A tryptophan in a loop near the far end of the chain is the most distinctive residue of this site, which also takes in the first strand and nearby helices. The target is an F420-dependent NADP oxidoreductase from Actinomycetes, and the binder is an 86-residue minibinder. All structures and binding effects here come from prediction, and none from laboratory measurement.

Target sequence: MVVDATNPINETYSDLAITGTSGAEAVQQAVGAVPVVKAFNTVFASRYAAPTENGQPLQLLLAGDDADARARVAELATSLGFAPLDAGGLRLARSLEEIAFLNITLNATKGWAWQSAFQLVGPTA

Starting binder: GPRVATVELPEDDPEDTLSEADEAAIRSADIVIIRRASSDPPFDDGRALVKALRKHKGEFVVILAGDSYDLERVERVAKKVVEAAR

Computed backbone of the complex, before any changes:
């Protein structure tokens, strides 16, 4: 399987390189029948060594059209200490790319230290 | 445990050429990590993922981006890696 952890941002850093679809969906078209999972793109490198905040694992968002591939990526995320959040189909990869772009943009424009992460708070079970 | 290959694409090759050694490593590995040689702090440089992936069974190709690239480059790299993995 292919795990797409990229954030394809335009050269001016003003937007994603593609809108209306996603980089991960383009990768899926490019590789044909090989399953593609969008994952790891929403978490900065600085958080991988200790992916916790306030005693809770950081969420790792993932999306893909192959359910077995999503389950295997979720297992990998769990082994790294993340709480995997399976968003479902690959159509949601554009949402994952936008969430990452927002976090990147906030750090770049506000001068933060690349430590921030989005977390879905509330009843999720 | 699984064999992990890390392939670093040089920033000065606009074609993202895979070397013969890279293709051989991709074919023999259970897990392949593809990244650009970049100091961009937003993303993992692959070290944490390599450590975790050595504990897991299965074939993963993880594509990591550098600072800036376009969609055509991501597509090209993905195609080349999948073809090399055959």
């Amino acid at each position: 399987m292919v795990v797409d952890a990229t954030n394809p941002i335009n050269e001016t850093y003003s937007d994603l390189a593609i809108t209306g679809t996603s980089g991960a969906e383009a990768v899926q078209q490019a590789v044909g029948a090989v399953p593609v999972v969008k994952a790891f793109n929403t978490v900065f490198a600085s958080r991988y060594a200790a992916p916790t905040e306030n005693g809770q694992p950081l969420q790792l968002l993932l999306a893909g059209d192959d359910a077995d591939a999503r389950a295997r990526v979720a297992e990998l995320a769990t082994s790294l200490g993340f709480a995997p959040l399976d968003a479902g189909g690959l159509r949601l990869a554009r949402s994952l790319e936008e969430i990452a772009f927002l976090n990147i943009t906030l750090n770049a424009t506000k001068g933060w230290a690349w430590q921030s992460a989005f977390q879905l708070v509330g009843p999720t079970a | 445990g699984p064999r992990v290959a890390t392939v670093e694409l040089p920033e000065d090759d606009p074609e993202d050429t895979l070397s013969e050694a890279d293709e051989a490593a991709i074919r023999s590995a259970d897990i392949v990590i593809i990244r650009r040689a970049s100091s961009d702090p937003p993303f993992d440089d692959g070290r944490a993922l390599v450590k975790a992936l050595r504990k897991h069974k299965g074939e993963f190709v993880v594509i990591l981006a550098g600072d800036s690239y376009d969609l055509e480059r991501v597509e090209r790299v993905a195609k080349k890696v999948v073809e090399a993995a055959r």

At the outset, binder Pro42 rests on that tryptophan, Trp114. The binder's third strand pairs with the target's first, through backbone hydrogen bonds from Val61 and Ile63 to target Met1, Val3 and Ala5. The binder's second helix lies against target Phe40, Tyr48, Leu76 and Leu80, and its third against Ala26, Ala30 and Val31. Each round makes substitutions in the parent sequence, the best binder so far.

## Round 1: L53A and E75D

L53A with E75D probably makes a worse binder. Shortening Leu53 in the second helix removes its contact with target Leu76, and binder His56 lets go of target Ser79. In the third helix, Asp75 keeps target Ala26 and Ala30 and adds a hydrogen bond to the Val27 backbone. Lost hydrophobic packing is a plausible cause, though neither substitution is tested alone.

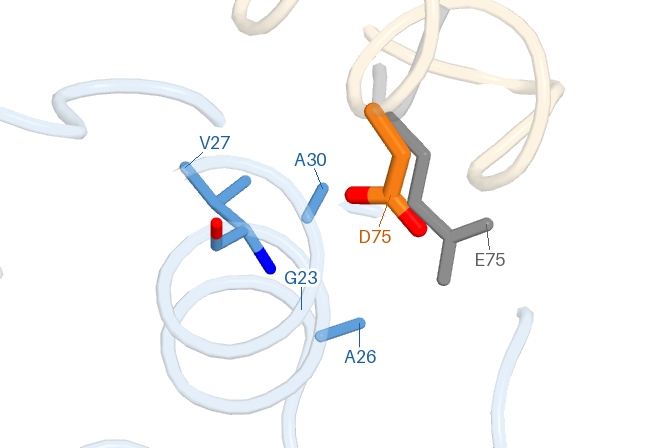
E75D beside target Gly23, Ala26, Val27 and Ala30, with the old side chain gray, the new one orange and target residues blue. Only one of the repeated predictions is pictured each time, with dashes for its possible hydrogen bonds; a bond that most other predictions lack is treated as absent in the text.

## Round 2: L49P and A78L

Predicted binding after L49P and A78L is about the same. Proline, a poor fit for most helical positions, gives up the hold of Leu49 on target Phe40 and Tyr48. Residue 78, which only grazed target Val27 and Val31, now meets Leu76. The binder sits differently, so the tie may reflect another way of docking. The parent sequence stays.

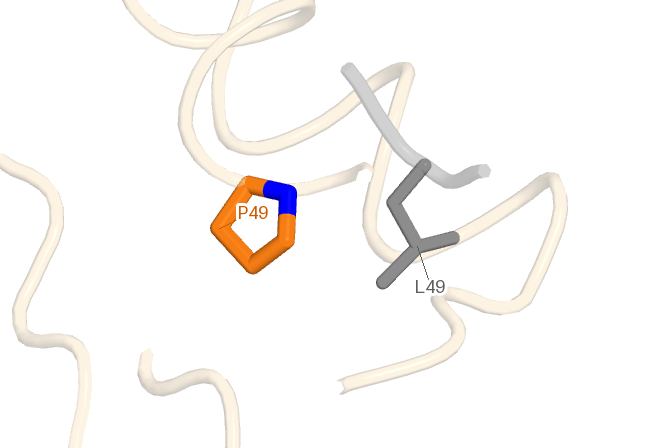
L49P, with the old binder laid onto the new pose and no target residue close enough to draw.

## Round 3: V32F and D67E

For V32F with D67E, the prediction is greatly improved binding. The pose shifts, and residue 32 in the second strand, previously without a lasting contact, takes up the backbone hydrogen bonds to target Met1 and Val3. Binder Asp30 and Ile31 also engage Met1, while loop residue 67 loses its faint contact with target Tyr13.

Backbone bonds need no particular side chain, so phenylalanine may act indirectly by favoring this arrangement, although the credit belongs to the pair. Both substitutions enter the parent sequence.

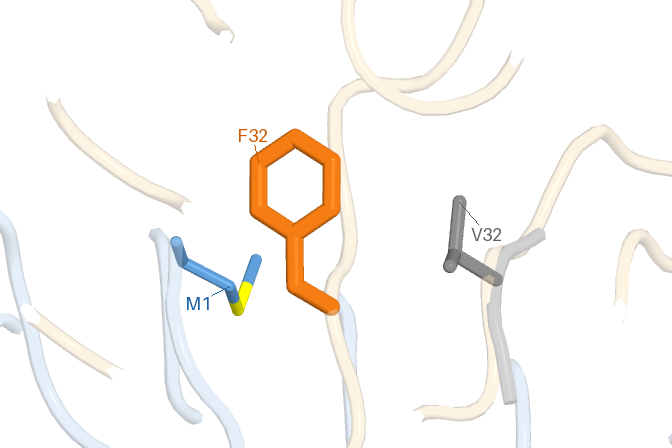
V32F near target Met1, with the old binder laid onto the new pose.

## Round 4: F43L

Assessed against the target, F43L shows essentially no change in computed affinity. Leucine keeps this loop position's contact with target Trp114, adds Phe44 and Ile104, and makes a backbone hydrogen bond with Ala45. Either hydrophobic side chain seems to serve, and more contacts need not mean a better design. Phe43 is retained.

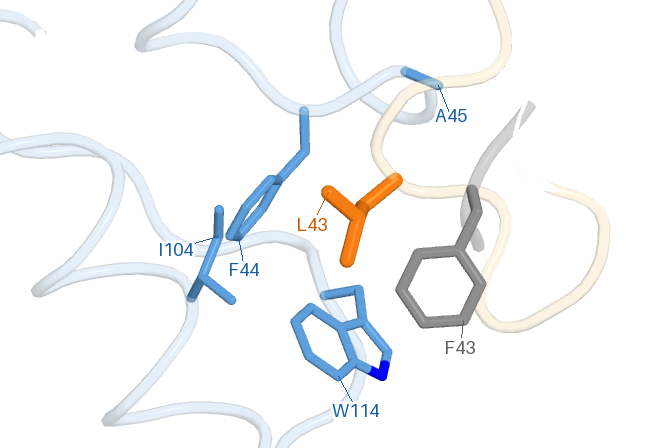
F43L among target Phe44, Ala45, Ile104 and Trp114.

## Round 5: I31D and A52F

Modelled with the target, the I31D and A52F variant appears to be a far weaker binder. No reliable pose emerges. In the parent sequence, Ile31 lies against target Met1 and Arg72, and Ala52 just reaches Tyr48 and Leu80. Aspartate forms strands poorly and is costly to bury, while phenylalanine may crowd the helix contact. Either could be responsible.

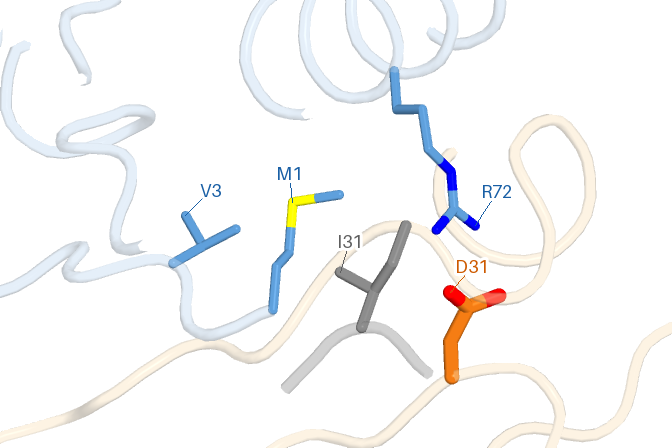
I31D near target Met1, Val3 and Arg72, with the variant laid onto the earlier design's pose.

## Round 6: E75W

As for binding, E75W is predicted to be impaired. Glu75 rests on target Ala30, whereas tryptophan lies over Ala26 and Val27. Binder Leu71 trades Ala26 for Pro8 and Ala17, and binder Tyr69 loses target Thr6. The large ring may unsettle its neighbors on this surface of small side chains.

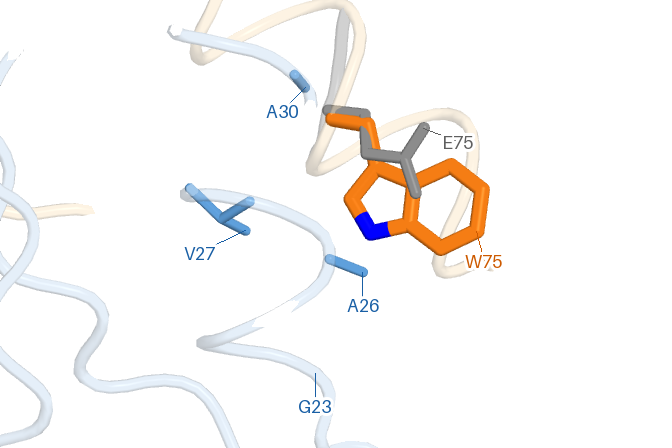
E75W beside target Gly23, Ala26, Val27 and Ala30.

## Round 7: R35V

R35V probably gives a better binder. Arg35, in the second strand, hydrogen-bonds to the backbone of target Ala5 and Phe40, and valine keeps only the packing against Ala5. Meanwhile, binder Arg36 gains a hydrogen bond to target Tyr13, and binder Ala52 settles on Tyr48. A compact, strand-favoring side chain may be worth more here than the arginine's bonds. Val35 joins the parent sequence.

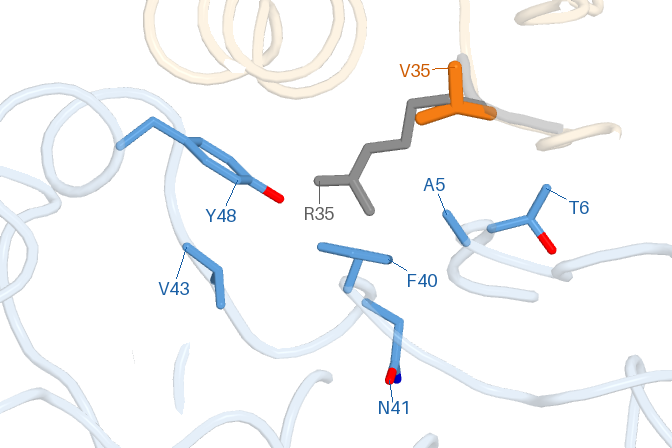
R35V with target Ala5, Thr6, Phe40, Asn41, Val43 and Tyr48.

## Round 8: I31L and A52S

Binding after I31L and A52S is computed to be roughly the same. Leu31 keeps target Met1 and Arg72, and Ser52 keeps Tyr48. Preserving an aliphatic residue at the first position and a small one at the second apparently preserves the fit. Neither is carried forward.

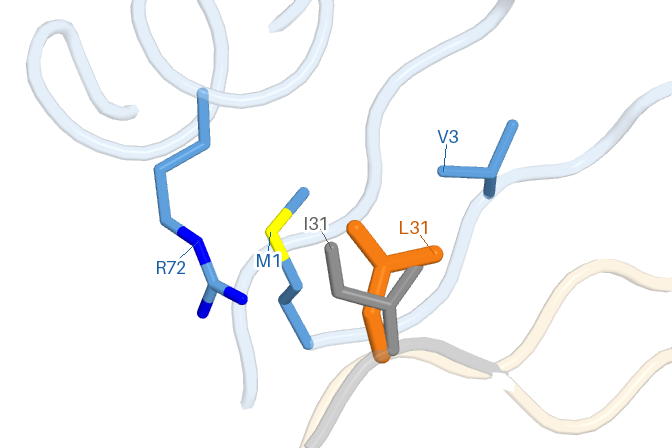
I31L beside target Met1, Val3 and Arg72.

## Round 9: A48K

With A48K, predicted binding is about level with the parent sequence. Alanine in the second helix touches target Ala45 and Tyr48, while lysine keeps only Ala45. Binder Phe43 picks up target Phe44 and Ala45, so gains and losses may cancel. Ala48 remains.

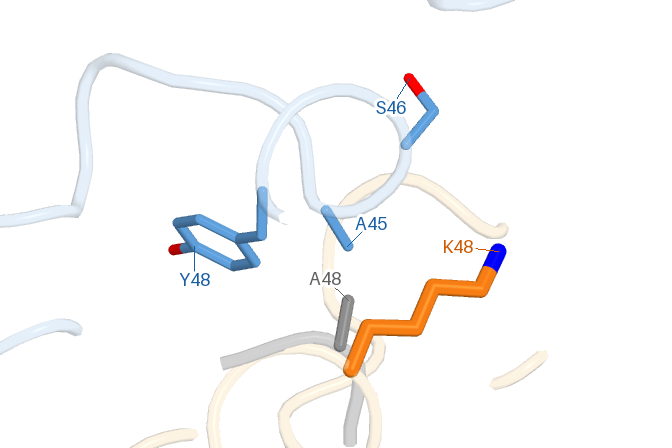
A48K near target Ala45, Ser46 and Tyr48.

## Round 10: P42A

Against the target, P42A shows a gain in computed affinity. The proline's contact with target Trp114 disappears, and alanine only brushes Ala45. Binder Asp45 now hydrogen-bonds to the backbone of target Ala45, while binder Arg36 loses its bond to Tyr13. Removing the rigid ring may let the loop settle more comfortably. Ala42 passes into the parent sequence.

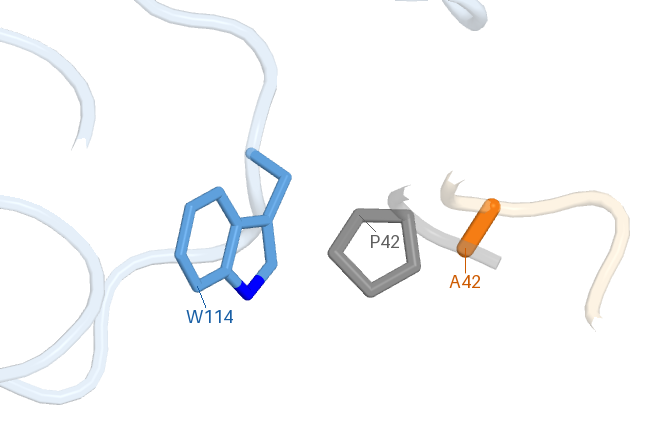
P42A beside target Trp114.

## Round 11: F32L and V35R

In the modelled complex, the F32L and V35R variant seems a much weaker binder. It has no dependable pose to compare with the parent's, where Phe32 pairs with target Met1 and Val3, and Val35 touches Ala5. Arginine at 35 allowed docking in earlier designs, so suspicion falls on losing the aromatic ring at 32, though F32L is not tested alone.

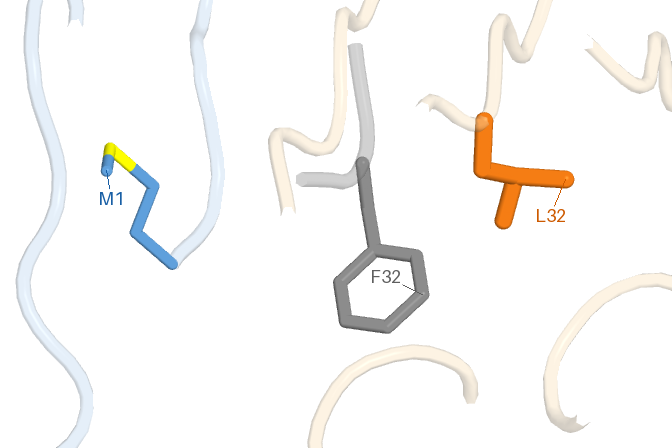
F32L near target Met1, with the variant laid onto the earlier design's pose.

## Round 12: V82R

Binding is expected to suffer with V82R. Val82, late in the third helix, sits against target Val31 and Val34, but arginine keeps only Val31. A long, charged side chain is probably a poor match for this small hydrophobic patch.

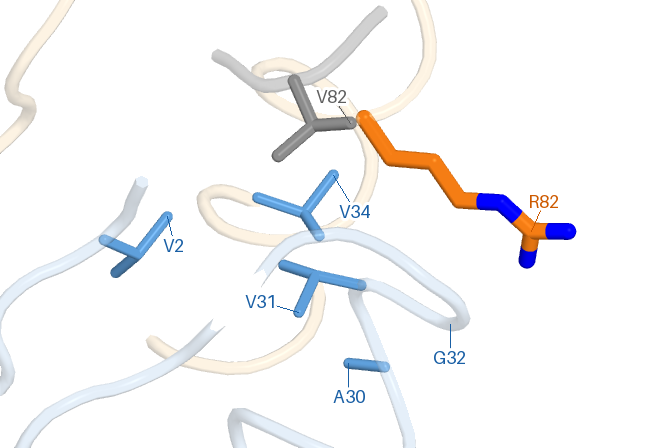
V82R among target Val2, Ala30, Val31, Gly32 and Val34.

## Round 13: K79F

K79F is probably a neutral change for binding. Lys79 in the third helix leans on target Ala30, whereas phenylalanine only skims Ala30 and Val31, and binder Glu75 picks up Ala26. The ring seems to find little surface to bury. The parent sequence keeps lysine.

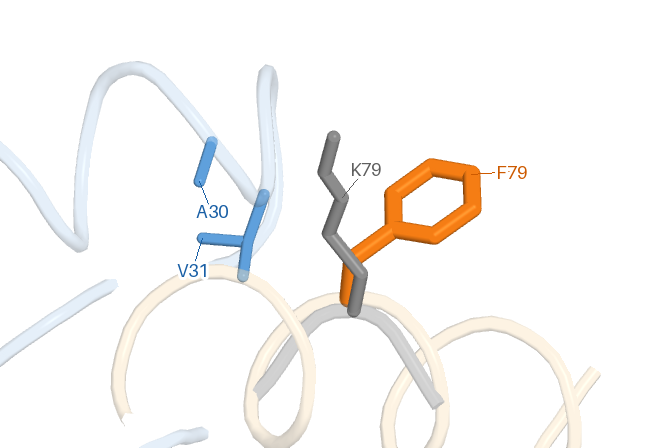
K79F beside target Ala30 and Val31.

## Round 14: D30I and K79Y

Predicted binding after D30I and K79Y is weaker. Ile30, just before the second strand, keeps the backbone bond to target Met1 but cannot make aspartate's salt bridge with Arg72. Tyr79 trades lysine's packing on target Ala30 for light contact with Ala30 and Val31. Since a similar ring at 79 was neutral, the lost charge pair is the likelier cause.

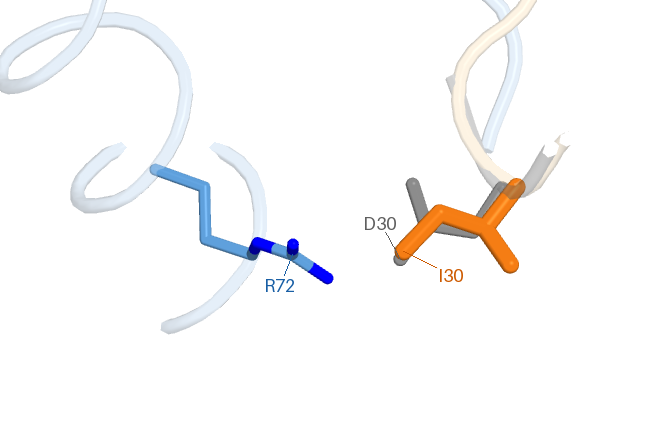
D30I beside target Arg72.

## Round 15: R36Y

For R36Y, the prediction is weakened binding relative to the parent sequence. Arg36, in the second strand, is only just in reach of target Tyr13, and tyrosine packs against Thr6 instead. These contacts do not explain the decline.

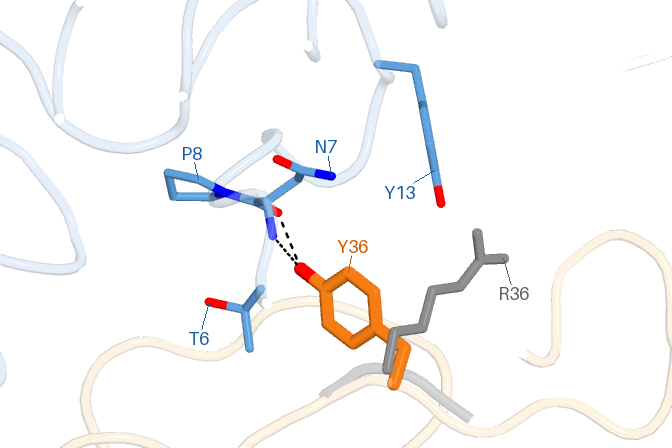
R36Y near target Thr6, Asn7, Pro8 and Tyr13.

## Round 16: D44G

Evaluated against the target, D44G shows a loss in computed affinity. Residue 44 hardly contacts target Ala45 in either form, but its loop rearranges. Binder Pro41 and Ala42 replace Phe43 on target Trp114, Asp45 loses its hydrogen bond, and Ala52 leaves target Tyr48. Glycine may make the approach to the second helix too flexible.

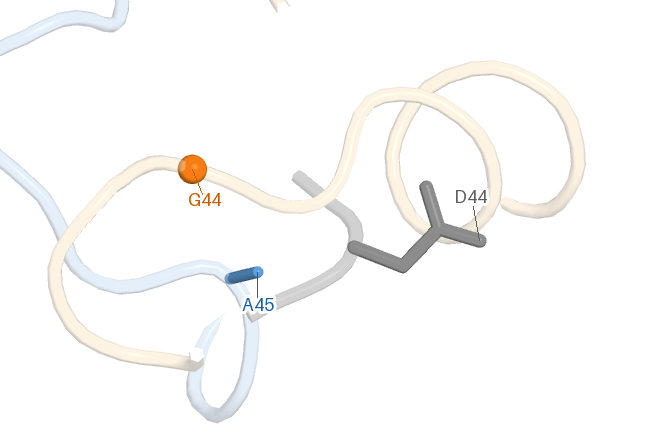
D44G near target Ala45, with the old binder laid onto the new pose.

## Round 17: A48Y and E67V

Modelled in complex, the A48Y and E67V variant looks like a weaker binder. The new tyrosine touches target Ala45 and Tyr48, as alanine did, and loop residue 67 stays clear of the target. The binder's third helix even gains contacts, so the interface offers no clear explanation, and neither substitution can be singled out.

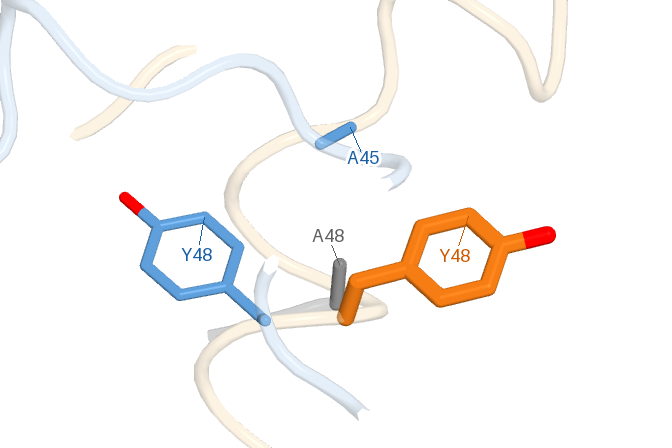
Binder substitution A48Y beside target Ala45 and Tyr48.

## Round 18: I31M and A78F

In binding terms, I31M with A78F is predicted to be severely impaired. Met31 keeps target Met1 and Arg72 and adds Val3. Phe78 presses on target Val2, Val27 and Val31, where alanine only grazed the last two, and binder Tyr69 loses target Asn7. The extra contacts may signal crowding, though the two effects cannot be separated.

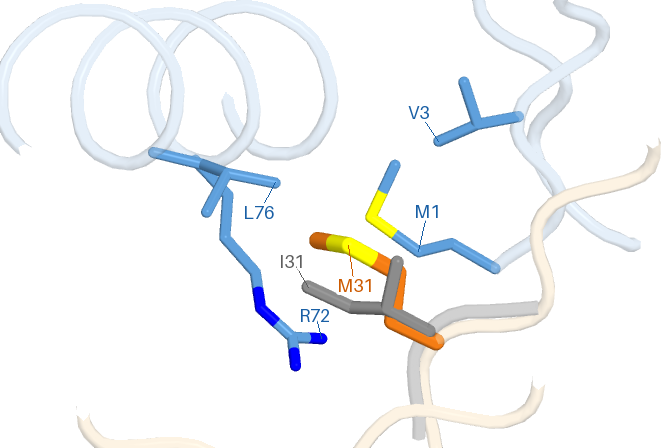
I31M among target Met1, Val3, Arg72 and Leu76.

## The resulting design

The best design is that of round 10, carrying V32F, R35V, P42A and D67E. Its interface is modelled with confidence, and it is predicted to bind far better than the starting sequence.

Final binder: GPRVATVELPEDDPEDTLSEADEAAIRSADIFIIVRASSDPAFDDGRALVKALRKHKGEFVVILAGESYDLERVERVAKKVVEAAR

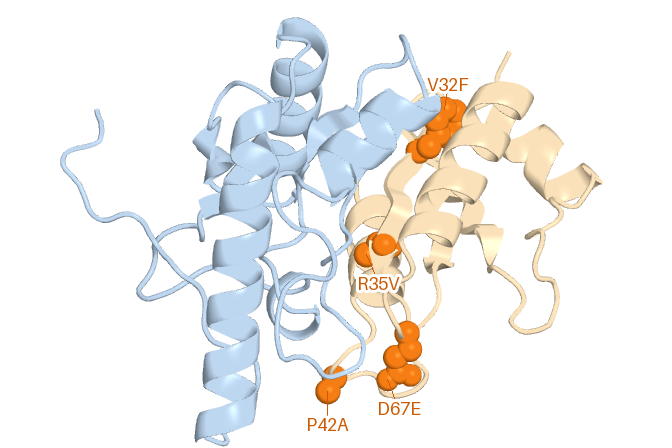
The whole final complex, with the target pale blue, the binder pale orange and side chains that differ from the start as orange spheres.

## What the target asks of a binder

The predictions favor a binder that extends the target's sheet, with Asp30, Phe32 and Ile34 making backbone bonds to target Met1, Val3 and Ala5. Along this stretch they prefer an acid at 30 facing target Arg72, isoleucine or leucine at 31, phenylalanine at 32 and valine at 35. Several of these preferences rest on paired substitutions.

In the loop, they favor alanine over proline at 42 and phenylalanine or leucine at 43 against target Trp114. The helices supply hydrophobic packing: Leu49 on target Phe40 and Tyr48, Leu53 on Leu76 and Leu80, Leu71 on Ile18 and Ala26, and Val82 on Val31 and Val34. Small residues appear safest at 52 and 78, while 48 accepts lysine and 79 phenylalanine.

The predictions argue against tyrosine at 36, glycine at 44, tryptophan at 75 and arginine at 82. Less certainly, they also disfavor aspartate or methionine at 31 and phenylalanine at 52 or 78.